Reading the interface of a minibinder against a phage connector protein

The binder covers a mostly helical surface of the phage gp6-like head-tail connector protein from Sporolactobacillus, where hydrophobic side chains lie among a few charged ones. It is a 66-residue minibinder that lays two helices across this surface.

Target sequence: MPLTVDTLKSQLRIDSTDDDAFISELLAEAQDYIIHSVDSTQDISVYETHLMFDRACALLVGHWYFNRQQSYTASRMLPLDIPFGVTEIISMLRGIMIITPDPTTTSTGGGF

Starting binder: QDWYDRQYELEKQLFKDFKEFLEEASGQVSEDLLNYLESLFNRLLRKFNKFEKKYKKEKALKAKLQ

A model of the two together, with the target as the first chain:
């Protein structure tokens, strides 16, 4: 199931609605960052089937949202300071999508 | 402040979910993919243990200062 702004706010314990549009923009940016880090030829619907994609997005959004005052210069230049674990998720997704691009084919392809 | 606690909870959940994913993948994916995933998990384990140690030290220091 796709990560929603409401679910994300619950995970980050954000109670106000004042920043909902901003959080929505950050989520889109996080999704785009991961997709282009893994494989930009794959549709977002493929990524949304992976729980780890949502976990990485939540970390990125949380990082950017709560450090927006302290990391404005860094954010404006590039998202160079990302939370640990995001790198491993990107590598995991590359392994799944590049090494075995179709898990159901792997199961069927196990017979052939 | 509050983000550091949120980050710890998110990183801990990520670590647990990665471990569960690896356990489910065992026997379901090629040996090459499983070996790759295991290497990533070991890197994540080392990073999480380092972060958790720092987090717990800082929480203990905050409790003492209150």

All structures and outcomes here are computed predictions, and none has been checked by experiment. Each mutant is made from the current lead, initially the starting binder, and every substitution is in the binder.

R43A removes a helix 2 arginine that forms a salt bridge with target E88. Benchmarked against the current lead, the mutant ranks about equally for predicted binding and is not kept. Alanine only grazes E88, so the bridge seems dispensable, perhaps because binder K47 also pairs with that glutamate.

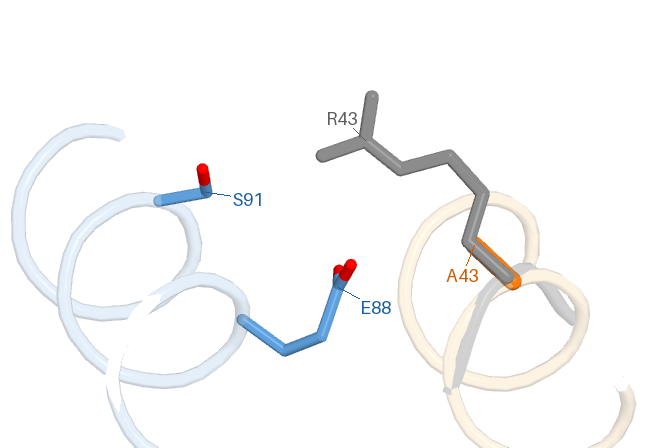
R43A beside target E88 and S91, with the old side chain gray, the new one orange and target residues blue. Dashes in these pictures mark polar contacts in a single prediction; the discussion ignores those that don't recur across predictions.

E11L replaces a helix 1 glutamate that rests against target L59 and F84. This mutant's predicted binding is far weaker than the current lead's. Leucine touches the same residues, which suggests that hydrophobic contact alone cannot replace what glutamate supplies.

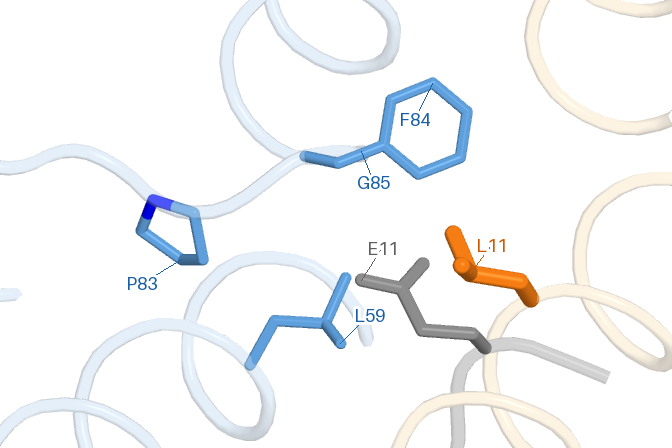
E11L with target L59, P83, F84 and G85.

F21Y adds a hydroxyl to a helix 1 ring lying on target M92 and I96. Once it is introduced, the modelled interaction strengthens, and the mutant becomes the current lead. Tyrosine keeps the same partners, while binder E9 loses its salt bridge to target R13. These contacts do not explain the gain.

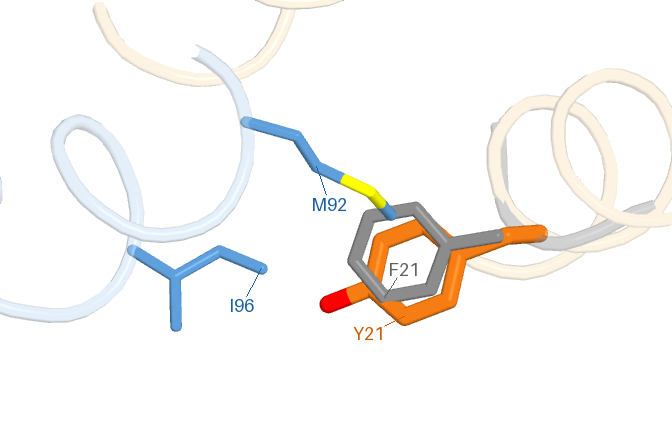
F21Y with target M92 and I96.

E11M and F18I come together in helix 1. In the current lead, E11 touches target L59 and F84 and also hydrogen-bonds to the backbone of target G85, while F18 meets target M92. The predicted verdict is a greatly impaired binder. Both new residues keep the packing partners, but methionine lacks the hydrogen bond. That loss is a plausible cause, though the two substitutions cannot be separated.

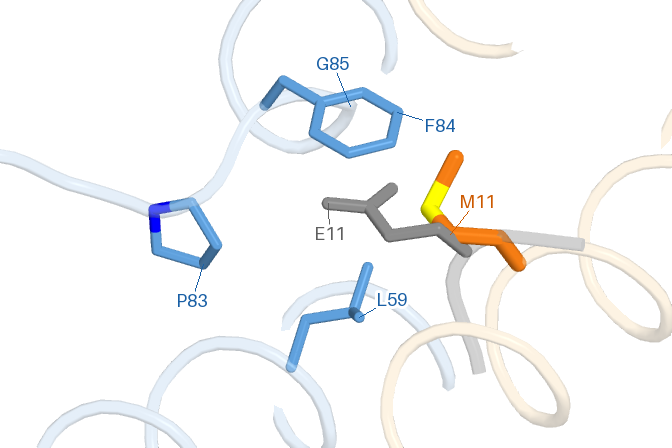
E11M with target L59, P83, F84 and G85.

F18W enlarges the ring on target M92, while L40V shortens a helix 2 residue touching target S91 and M92. In models of the complex, this mutant binds less favorably than the current lead. Tryptophan reaches target M52, E88, I89 and M92, and valine meets E88 and S91. Binder E11 loses its backbone hydrogen bond, so the pair may shift how the helices sit.

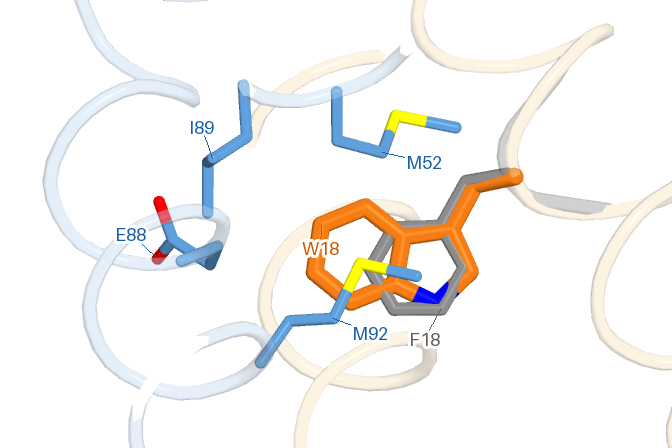
F18W with target M52, E88, I89 and M92.

F18V shrinks that same residue on target M92, and L33D puts a charge in helix 2 where leucine touches target G95. Against the current lead, the mutant ranks about level in predicted binding and is set aside. Valine contacts target M52 and M92, and aspartate lies against target I99. An aromatic ring at binder position 18 appears unnecessary, at least in this pairing.

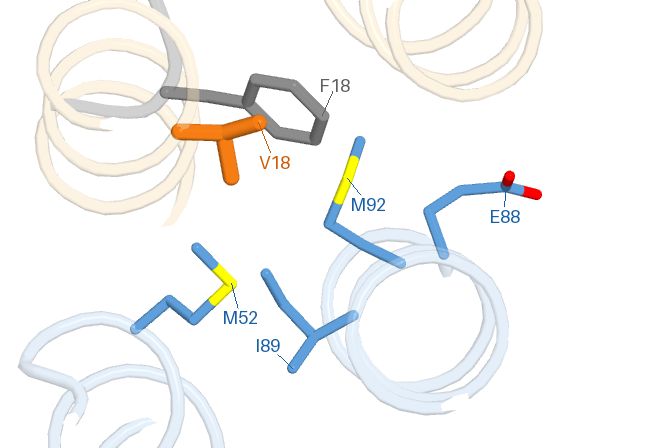
F18V with target M52, E88, I89 and M92.

Y36R replaces a helix 2 tyrosine that lies across target S91, G95 and I99 and hydrogen-bonds to the S91 backbone. Binding here is predicted to be much weaker than the current lead's. Arginine finds no lasting contact. Glycine leaves a shallow hollow on a helix, and a flat ring probably fills the one at G95 better than a flexible, charged chain.

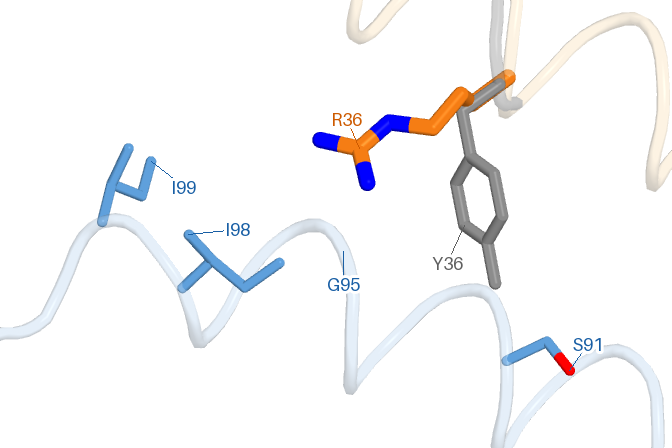
Y36R with target S91, G95, I98 and I99.

E11R reverses the charge of the glutamate lodged by target L59, F84 and G85. With it in place, the predicted interaction weakens sharply. No reliable bound arrangement emerges, so new contacts cannot be read. Backbone NH groups near the start of a helix, where G85 sits, generally welcome a carboxylate, and arginine would probably be a poor match.

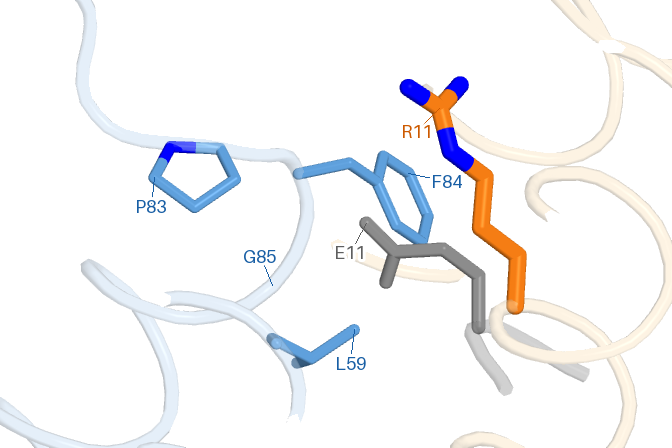
E11R with target L59, P83, F84 and G85.

D17W changes a helix 1 aspartate that touches target M52 and forms a salt bridge with target R55. The computed verdict is a severely impaired binder. Tryptophan spreads over target L51, M52 and R55 but cannot pair with the charge. The added surface apparently fails to repay the lost bridge, or its bulk fits poorly.

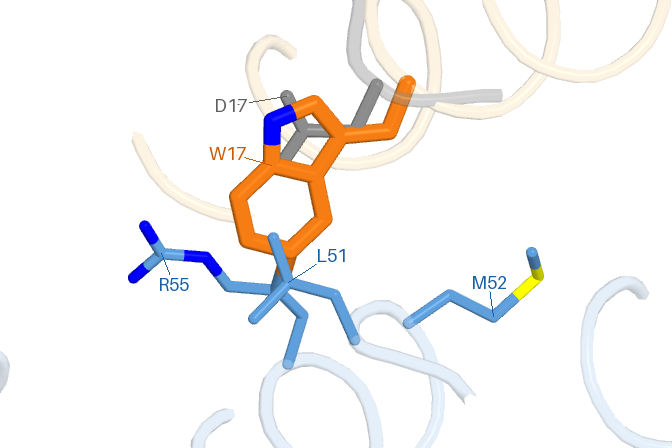
D17W with target L51, M52 and R55.

E11S puts a small polar residue in place of the glutamate that reaches target L59, F84 and the G85 backbone. In the modelled complex, the mutant binds far less favorably than the current lead. Serine retains only F84. Polarity alone seems insufficient without glutamate's reach or charge.

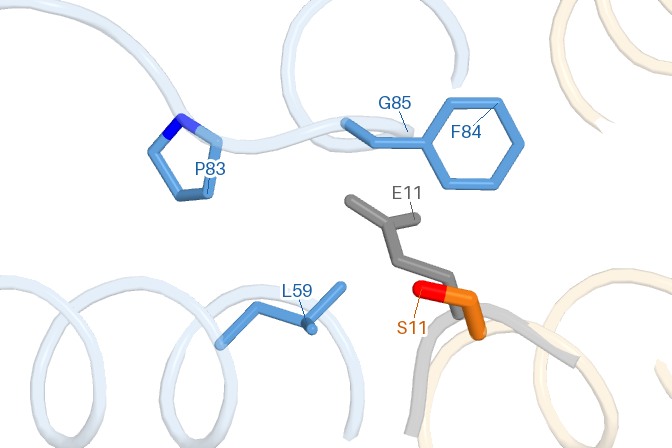
E11S with target L59, P83, F84 and G85.

E11V places a branched hydrophobic residue at that site, again replacing the glutamate on target L59, F84 and G85. Compared with the current lead, it ranks far lower for predicted binding. Valine also touches only F84, and its inability to make a side-chain hydrogen bond probably contributes.

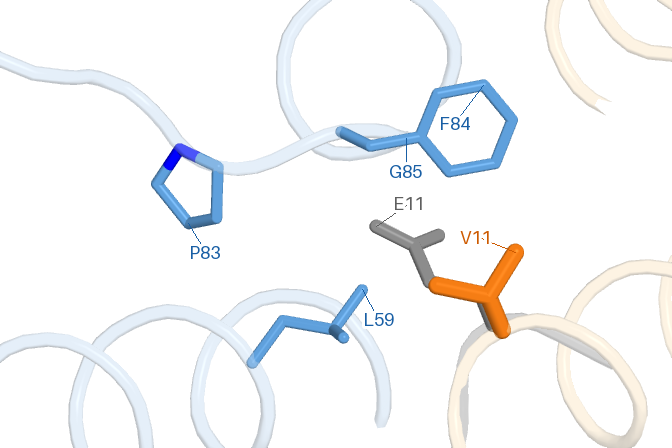
E11V with target L59, P83, F84 and G85.

L14I moves the branch point of a helix 1 side chain nestled among target M52, R55, G85 and I89. This mutant's predicted binding is stronger than the current lead's, and it takes over, carrying F21Y along. Isoleucine trades M52 for target L59 and keeps the other partners. With size unchanged, a better fit in shape is the likely reason.

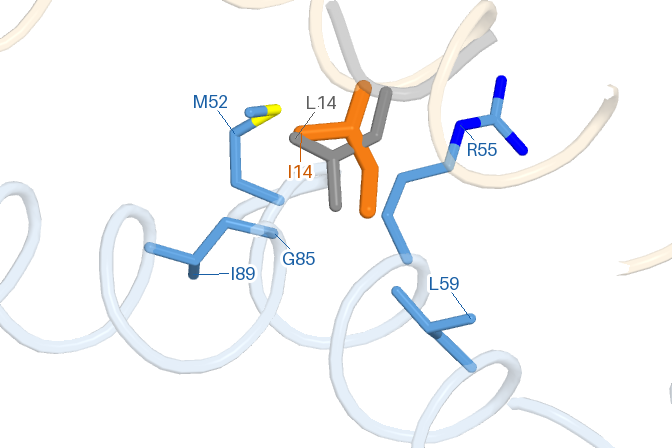
L14I with target M52, R55, L59, G85 and I89.

S30Y changes a serine in the loop between the binder's helices, where it has no persistent target contact. Once tyrosine is introduced, the modelled interaction weakens greatly. The ring merely brushes target P101, which does not explain the drop. The loop's own shape may depend on serine.

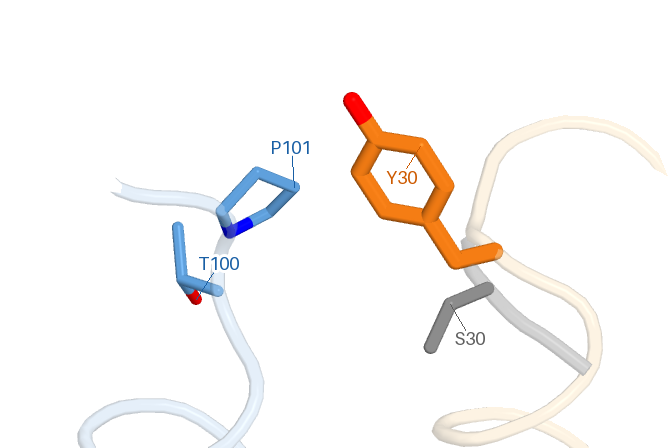
S30Y with target T100 and P101.

E11D shortens the glutamate at target L59, F84 and G85, while I14L restores leucine where isoleucine meets target R55, L59, G85 and I89. The predicted verdict is a heavily impaired binder, with no dependable placement on the target. Leucine was compatible with a well-defined complex earlier, so suspicion falls on aspartate's shorter reach, although E11D is not tested alone.

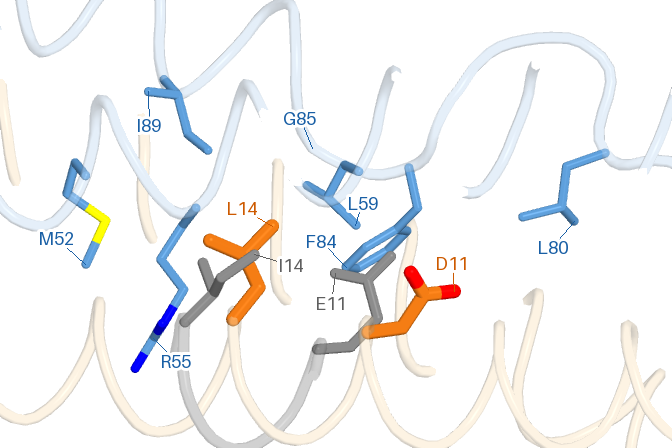
I14L and E11D with target M52, R55, L59, L80, F84, G85 and I89.

R6I replaces a helix 1 arginine pressed against the like-charged target R13, and L40I reshapes the leucine on target S91 and M92. In the computed complex, this mutant binds more favorably than the current lead and replaces it. Binder I6 contacts target L12, R13 and F66, binder I40 meets target E88 and S91, and binder R43 gains a hydrogen bond to S91. Relief of charge repulsion and new packing could both help, but neither substitution can be credited alone.

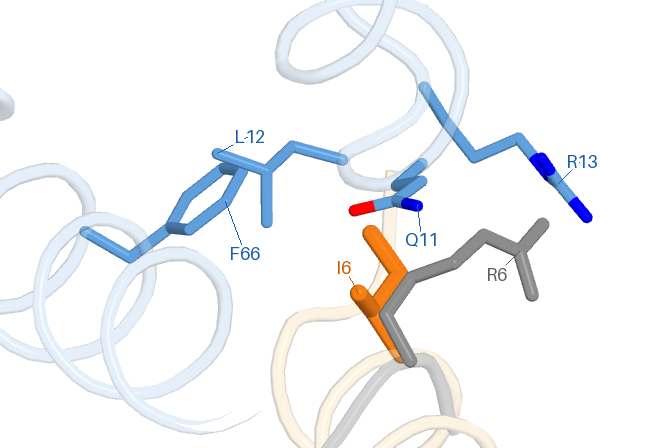
R6I with target Q11, L12, R13 and F66.

Q1N shortens the binder's N-terminal residue, which touches target R13, and L10M changes a helix 1 leucine on target L59. Benchmarked against the current lead, the mutant ranks about equally for predicted binding and is not carried forward. Asparagine makes no stable contact, while methionine reaches target Q11, A58 and L59. The gains and losses may cancel, or each may matter little.

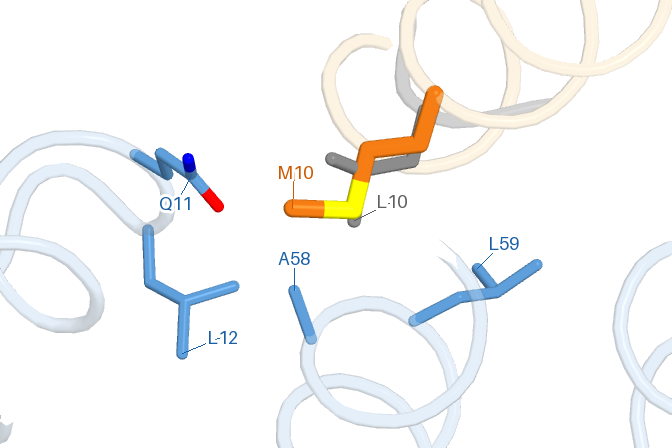
L10M with target Q11, L12, A58 and L59.

The best design overall carries R6I, L14I, F21Y and L40I. Its predicted binding is far better than the starting binder's, and its interface is modelled with confidence.

Final binder: QDWYDIQYELEKQIFKDFKEYLEEASGQVSEDLLNYLESIFNRLLRKFNKFEKKYKKEKALKAKLQ

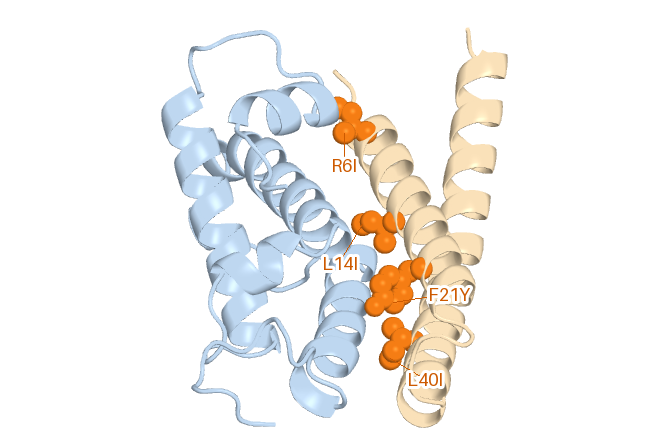
The whole final complex, with the target pale blue, the binder pale orange and side chains that differ from the start as orange spheres.

Against this target, the predictions favor hydrophobic packing combined with precisely placed polar groups. The clearest preference is glutamate at binder position 11, reaching the target G85 backbone: every mutant that replaces it fares far worse. They also favor binder D17 opposite target R55 and binder Y36 over target S91 and G95, though each is tested against only one alternative.

For packing, the predictions prefer isoleucine at binder position 14, tyrosine at 21, and isoleucines at 6 and 40 taken together. Binder W3 by target H63 and F66, and binder L44, F48 and F51 around target F84, supply further modelled contact but remain untested. Binder R43 appears replaceable. The changes to avoid are those that trade a well-placed polar contact for hydrophobic bulk, put arginine at binder position 11 or 36, or put tyrosine in the binder's loop at position 30.